The target is a DUF4258 domain-containing protein: MDIEKIRDKIRKGQYRLTVHAAIRSKERGITTGDMEAAILNGEIIEEYPNDKPFPSYLIYGHTLSGLPLHVVCSLAPISDIITLYLPDEKKWIDYKVRRKE

The starting nanobody, numbered sequentially along its chain: DVQLVESGGGLVQPGGSLRLSCAASGRTDSIYAMGWFRQAPGKEREFIGAIIYSYGEPYYAVSEKGRFTISRDNSKNTLYLQMNSLRPEDTAVYYCAARLADPYEGGPPSEYYWGQGTLVTVSS

This is the structural model for those sequences.
Amino acid sequence: MDIEKIRDKIRKGQYRLTVHAAIRSKERGITTGDMEAAILNGEIIEEYPNDKPFPSYLIYGHTLSGLPLHVVCSLAPISDIITLYLPDEKKWIDYKVRRKE
Amino acid sequence: DVQLVESGGGLVQPGGSLRLSCAASGRTDSIYAMGWFRQAPGKEREFIGAIIYSYGEPYYAVSEKGRFTISRDNSKNTLYLQMNSLRPEDTAVYYCAARLADPYEGGPPSEYYWGQGTLVTVSS
Repeated sequence: MDIEKIRDKIRKGQYRLTVHAAIRSKERGITTGDMEAAILNGEIIEEYPNDKPFPSYLIYGHTLSGLPLHVVCSLAPISDIITLYLPDEKKWIDYKVRRKE
Repeated sequence: DVQLVESGGGLVQPGGSLRLSCAASGRTDSIYAMGWFRQAPGKEREFIGAIIYSYGEPYYAVSEKGRFTISRDNSKNTLYLQMNSLRPEDTAVYYCAARLADPYEGGPPSEYYWGQGTLVTVSS
């Protein structure tokens, strides 16, 4: 999966936050600019090809202030921002690799 | 947790119609998507279609041929499957499923919550 396809949606404003993602963004002080920056500077670290109705992707990037950020989003027909959060090192190695429980 | 209860299954003649309902309760504010699957005897579970819960427009499996319509009751957290022009090959257990957004954040990324299923039999 080429992250530039997601980045193109972001640059064109062709995305929308779910109600859940909007609430998490407000709770965690993550701005729309932070979310956009993390997608534009980040990388796909997991793919969820069996998600319905559309596949989704976990992107690891950084906020404008340099904090690690995870964004889960879909691509088509518009990018849905499913959730976003600051990754917990207890659950992630180097913010990239999911720890087994 | 989310609890899902399907209803509306039964015996119907070929060419008939049936409307399935799925009532969601519990942590419904965390639902990302809700949808319908079916499993015919001896077959794998097949995706039919889903709604992204925040927005309400349905999306159907590529194989879906337009006989089924998914809709939602905005006030009651109820998902519907309207099935028209039913055929014997539509005989299956129909499952409602929900995806929460929370599991992506640190647990296994994609477990569905499933209802018990409702049997639809299309037979003369």

All structures and effects on binding here are computed, and none has been tested experimentally.

## Trial 1: Y32K

Y32, in the binder's CDR1 loop, rests against target T18 and I82. When Y32K is introduced, the predicted complex is much weaker. No reliable binding pose emerges, probably because a flexible, charged lysine cannot replace the ring's broad packing surface.

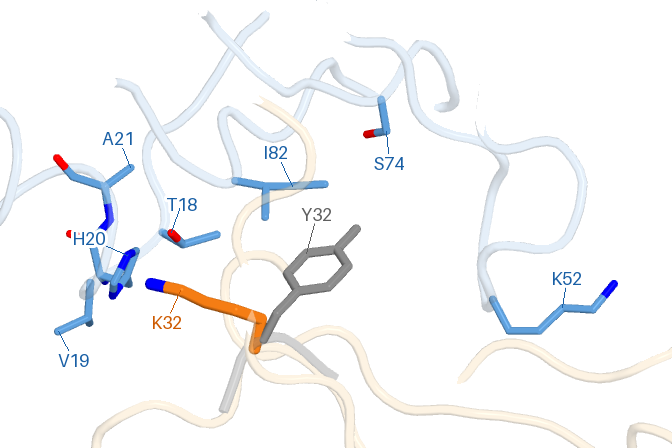
Y32K near target T18 and I82, with the old side chain gray, the new one orange and target residues blue. Here and below, any dashes link polar atoms that lie close in one sampled model; a bond that most other predictions lack is treated as absent in the text.

## Trial 2: A33L/D102S

A33 in CDR1 grazes target K52 and P53, while D102 in CDR3 hydrogen-bonds to target H20 and forms a salt bridge with R24. Here's the takeaway: predicted binding deteriorates sharply. The pose is uncertain, and either leucine's bulk or the lost charge could be responsible.

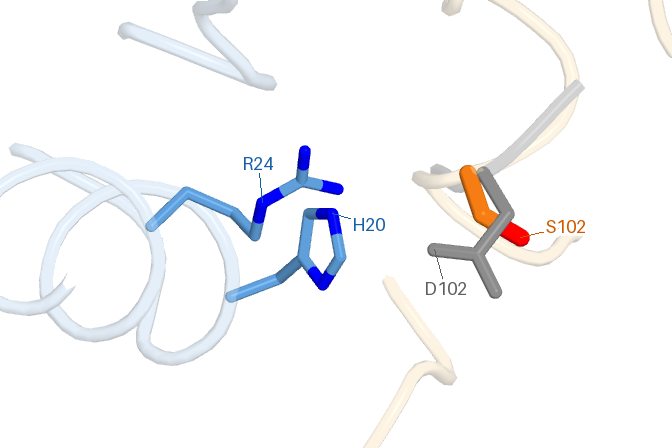
D102S beside target H20 and R24.

## Trial 3: R99N/E105I/G107N/Y112F

In CDR3, R99 pairs with target D51, and E105 engages target H20, R24, T83 and Y85. G107's backbone hydrogen-bonds to target R98, and Y112 to the backbone of target K52. Predicted affinity falls far below that of the reference, the best design so far. No dependable pose remains, plausibly because salt bridges and hydrogen bonds are removed together.

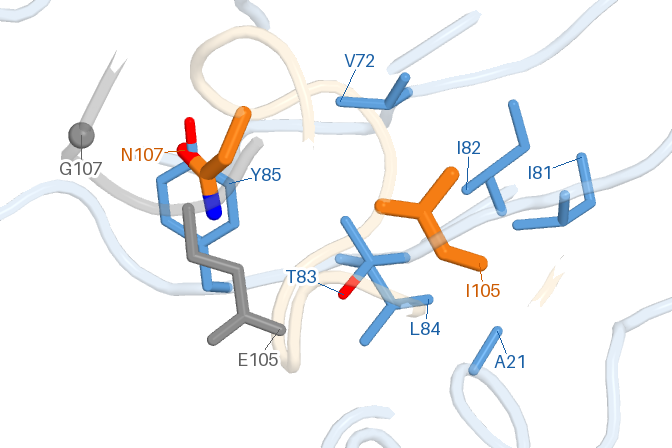
E105I and G107N near target V72, T83 and Y85.

## Trial 4: Y59M/R99Y

Y59 in CDR2 lies against target P53, F54 and P77, and R99 bridges to target D51. With both substitutions in the reference, modeled binding is greatly weakened. The binder cannot be placed confidently, which may reflect lost aromatic packing, the lost charge pair or both.

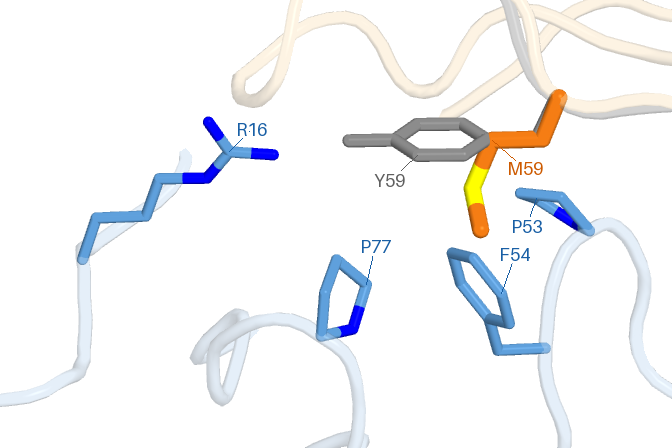
Y59M beside target P53, F54 and P77.

## Trial 5: S54L/A101T

S54 in CDR2 touches target T18 and hydrogen-bonds to the V19 backbone, while A101 in CDR3 sits against target H20. The predicted consequence for complex formation is a large loss. The pose is unresolved, but leucine cannot make serine's side-chain hydrogen bond, and branched threonine may crowd the target helix.

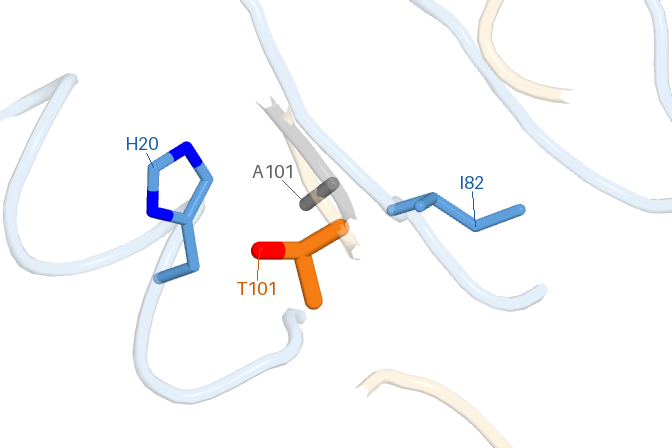
A101T near target H20 and I82.

## Trial 6: S30I/A101Q

S30 in CDR1 only brushes target H20, which A101 contacts more fully. When S30I/A101Q is introduced, the predicted complex is weaker. Q101 still meets H20, while I30 makes no lasting contact. Binder Y55 gains a hydrogen bond to target D80, but S54 and Y55 lose theirs to the target backbone, suggesting an unfavorable shift of CDR2.

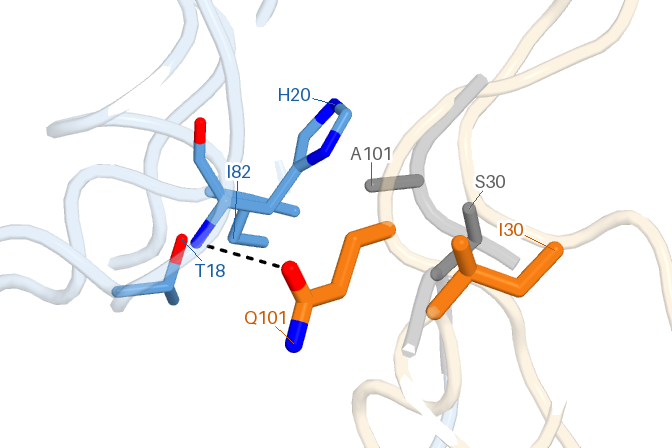
A101Q and S30I near target T18 and H20.

## Trial 7: D102E

This substitution lengthens the CDR3 acid that contacts target H20 and R24. The takeaway: predicted binding holds steady, and the reference stays. E102 keeps the salt bridge and leans on H20 instead of hydrogen-bonding to it. Extra packing by binder Y32 and I52 may offset CDR2's lost bonds to the target backbone.

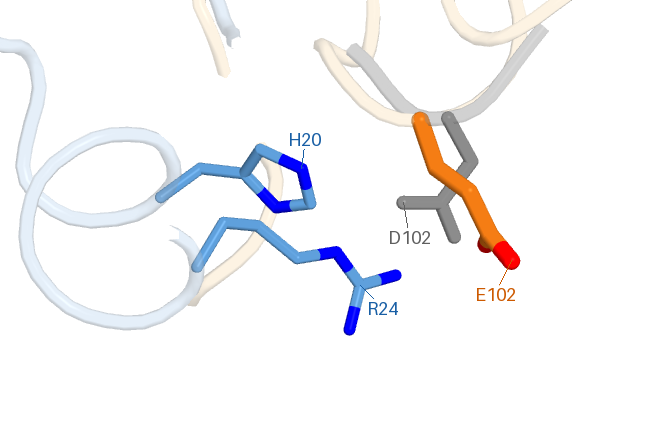
D102E beside target H20 and R24.

## Trial 8: S54K/Y55R

In CDR2, S54 and Y55 touch target T18 and R16 and hydrogen-bond to the backbone of V19 and L17. Predicted affinity is greatly diminished versus the reference. K54 now meets target R16, while R55 turns to target P77, I78 and D80. Its new salt bridge with D80 apparently cannot repay the lost backbone bonds and the positive charge brought near R16.

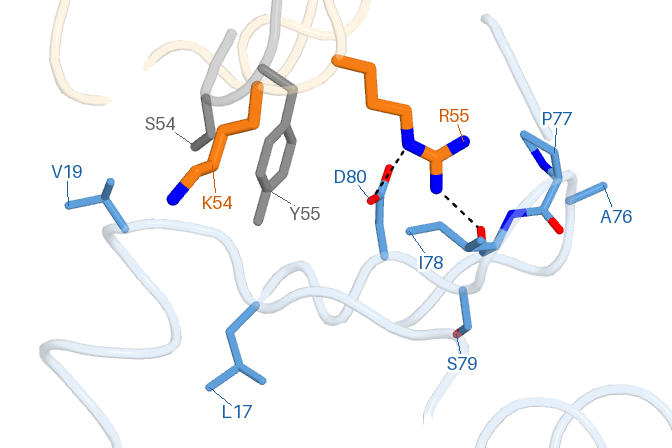
Y55R and S54K near target V19, P77 and D80.

## Trial 9: Y55F/R99G

Binder Y55 contacts target R16 and the L17 backbone, and R99 pairs with target D51. When Y55F/R99G enters the reference, predicted binding is severely weakened. There is no trustworthy pose. Glycine removes a whole side chain and may loosen CDR3, though this trial cannot separate the two substitutions.

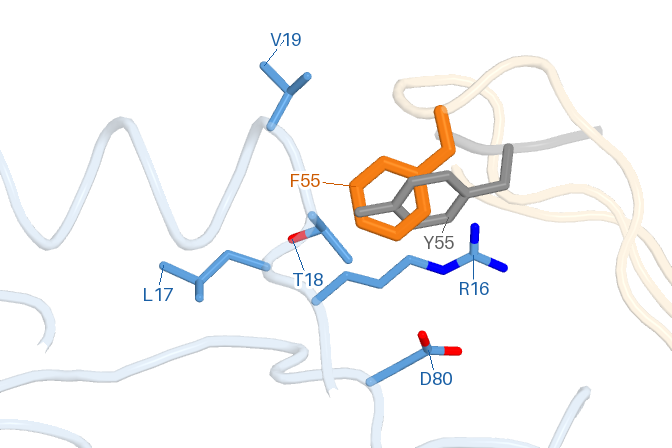
Y55F near target R16, L17 and T18.

## Trial 10: S54D

Binder S54 sits against target T18 and bonds to the V19 backbone. For complex formation, the computed result is a gain, and S54D joins the reference. D54 keeps the hydrogen bond and packs against V19, while binder Y32 gains contact with target D80. A likely reason is that V19 begins a helix, where exposed backbone NH groups welcome a negative charge.

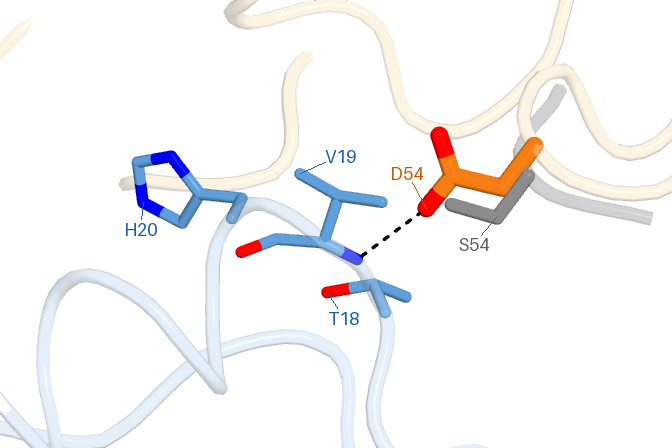
S54D beside target T18, V19 and H20.

## Trial 11: I52L/Y55F

In CDR2, I52 touches target P53, and Y55 contacts target R16 and the L17 backbone. When I52L/Y55F is introduced, the predicted complex is tighter, and both are kept. L52 stays on P53, and F55 lies against target R16 and T18. The tyrosine's hydrogen bond seems dispensable, and either substitution may improve the fit.

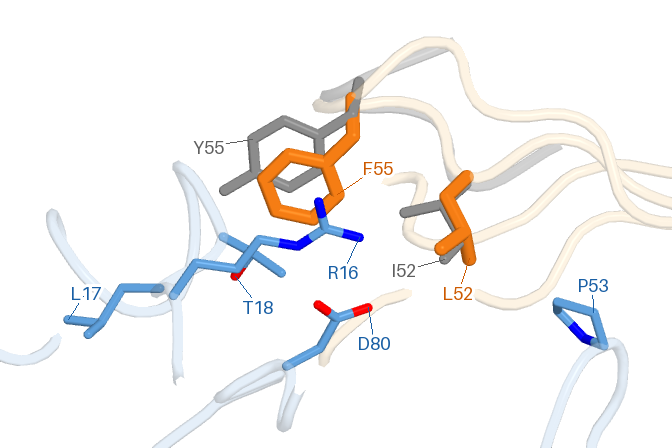
Y55F and I52L near target R16, T18 and P53.

## Trial 12: R99L/G106D/P109V/S110L

In CDR3, R99 now contacts target D51, S56 and I82, and G106's backbone bonds to target R98. P109 and S110 touch target Y48, with P109 also reaching V72. The takeaway: predicted binding holds about level, so none is kept.

L99 rests on target D51 and D106 on target K91, while V109 and L110 cover target Y48, V72, I82 and Y85. That hydrophobic packing may balance the lost salt bridge and binder E105's approach to the like-charged target D88.

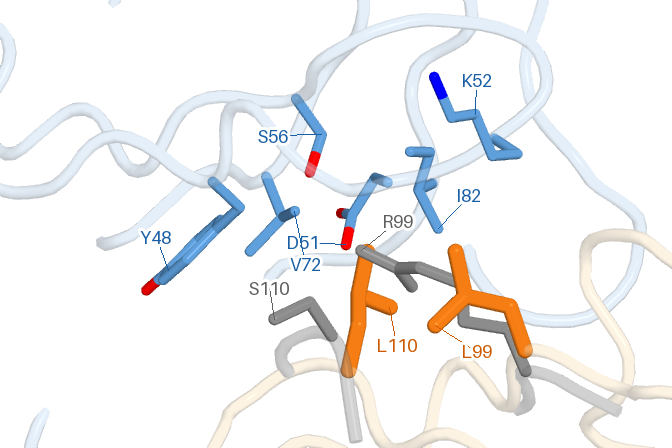
R99L and S110L near target D51, V72 and I82.

## Trial 13: D54E/F55V

Binder D54 contacts target T18 and V19, and F55 covers target R16 and T18. Predicted affinity is diminished versus the reference. E54 preserves the aspartate's contacts, but V55 hardly reaches R16, and binder E57 loses its salt bridge there. Although binder D102 regains its pairing with target R24, the missing ring plausibly costs more.

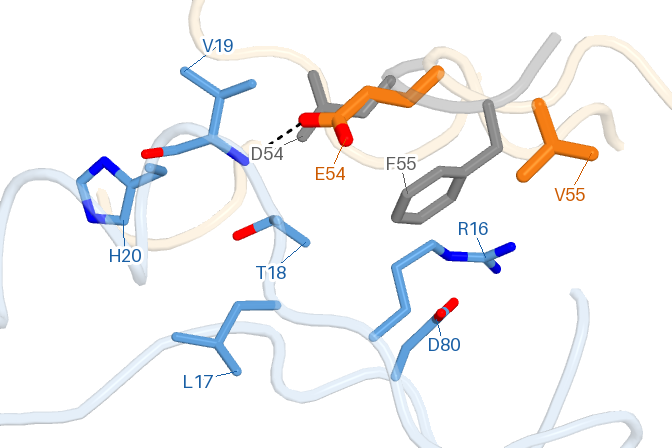
D54E and F55V near target R16, T18 and V19.

## Trial 14: S30D/G107S

S30 in CDR1 skims target H20, and G107 in CDR3 bonds through its backbone to target R98. With S30D/G107S added, modeled binding improves, giving a new reference. D30 still only skims H20, and S107 hydrogen-bonds to R98. Binder G106 switches to target W92, and P108 gains target Y48 and L58, so a resettled CDR3 may explain the gain.

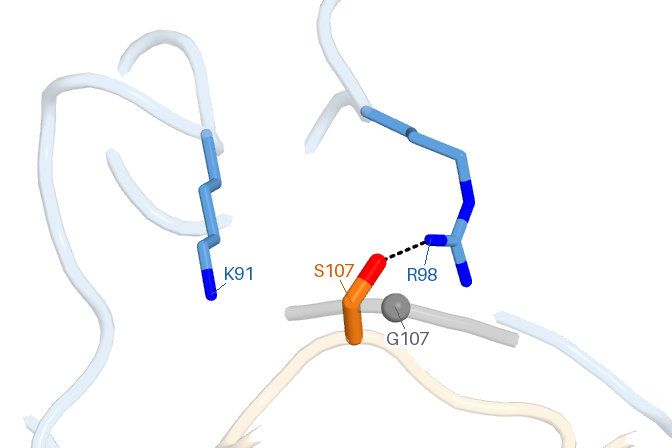
G107S near target K91 and R98.

## Trial 15: F55Q/R99Y

Binder F55 lies on target R16, while R99 pairs with target D51 and touches I82. The expected consequence for the complex is a large loss. No convincing pose forms, perhaps because the CDR2 ring and the CDR3 salt bridge disappear together.

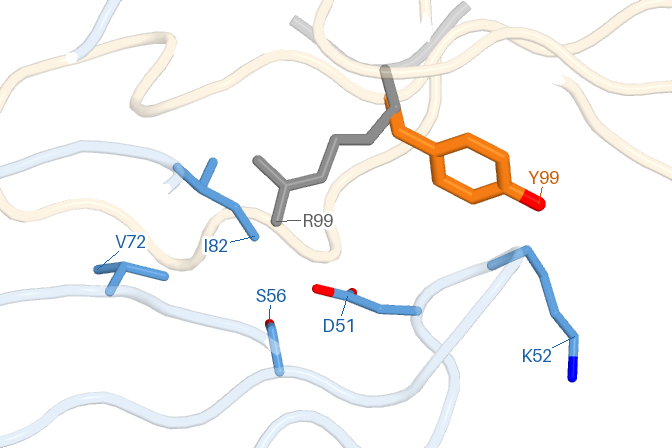
R99Y near target D51, S56 and I82.

## Trial 16: Y32R/D102T/G106S/P108V

Y32 in CDR1 contacts target T18, D80 and I82. In CDR3, D102 meets target H20 and T83, G106 bonds to target W92, and P108 nestles among target Y48, L58, V72, Y85 and R98. When all four change, the predicted complex is far weaker. Without a reliable pose the cause is unclear, though Y32R echoes the damaging Y32K.

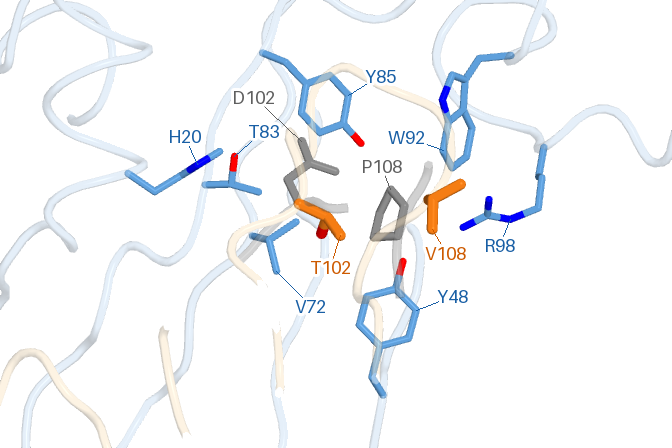
P108V and D102T near target H20, Y48, T83 and Y85.

## Trial 17: P103D/G106D/P109G/S110P

In CDR3, P103 and S110 have no stable target contact, G106 bonds to target W92, and P109 touches target Y48. Here's the takeaway: predicted binding improves, and all four are kept.

D103 forms a salt bridge with target R28 and contacts T83 and Y85, while D106 pairs with target K91. G109's backbone bonds to target Y48, and P110 rests on Y48 and D51. The new charge pairs and reshaped loop likely outweigh binder D102's lost packing, though no substitution can be credited alone.

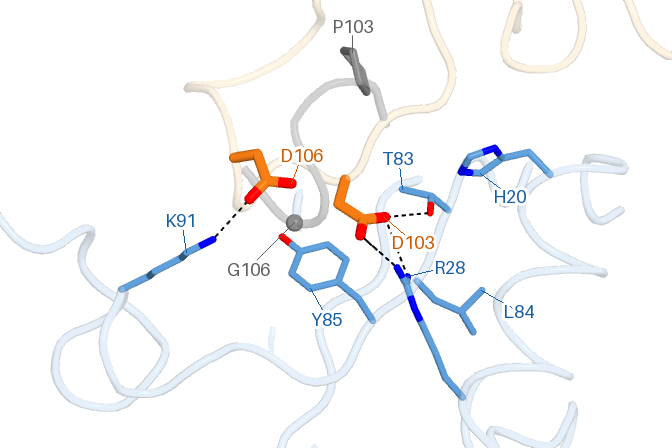
P103D and G106D near target R28, T83, Y85 and K91.

## What this target wants

The best design carries S30D/I52L/S54D/Y55F/P103D/G106D/G107S/P109G/S110P and is predicted to bind far better than the start: DVQLVESGGGLVQPGGSLRLSCAASGRTDDIYAMGWFRQAPGKEREFIGAILYDFGEPYYAVSEKGRFTISRDNSKNTLYLQMNSLRPEDTAVYYCAARLADDYEDSPGPEYYWGQGTLVTVSS

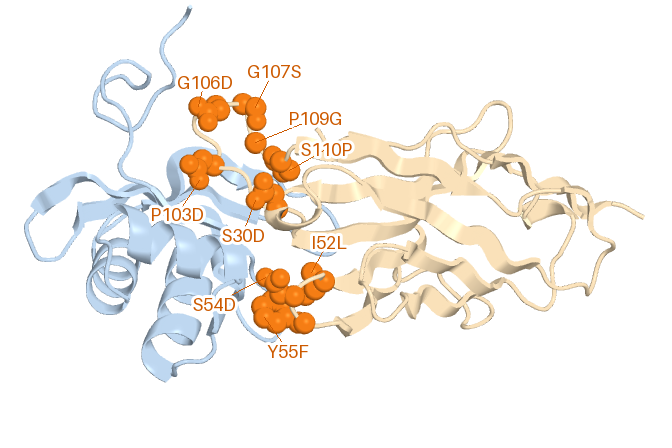
The whole final complex, with the target pale blue, the binder pale orange and side chains that differ from the start as orange spheres.

The predictions favor aromatic rings at binder 32, against target T18, D80 and I82, and at 55, against target R16. They also favor aspartate at 54, beside the target's V19 backbone. Binder F47, L52 and Y59 supply hydrophobic packing around target P53.

In CDR3, the favored design places acids at 103 and 106, facing target R28 and K91. Y104 covers target Y48, L58 and V72, E105 hydrogen-bonds to target Y85, D88 and W92, and R99 pairs with target D51.

The predictions argue against a positive charge at binder 32, a basic pair at 54 and 55, and losing the ring at 55. Replacing R99 also looks risky, though it is never tried alone: only the leucine variant, with added packing nearby, holds level.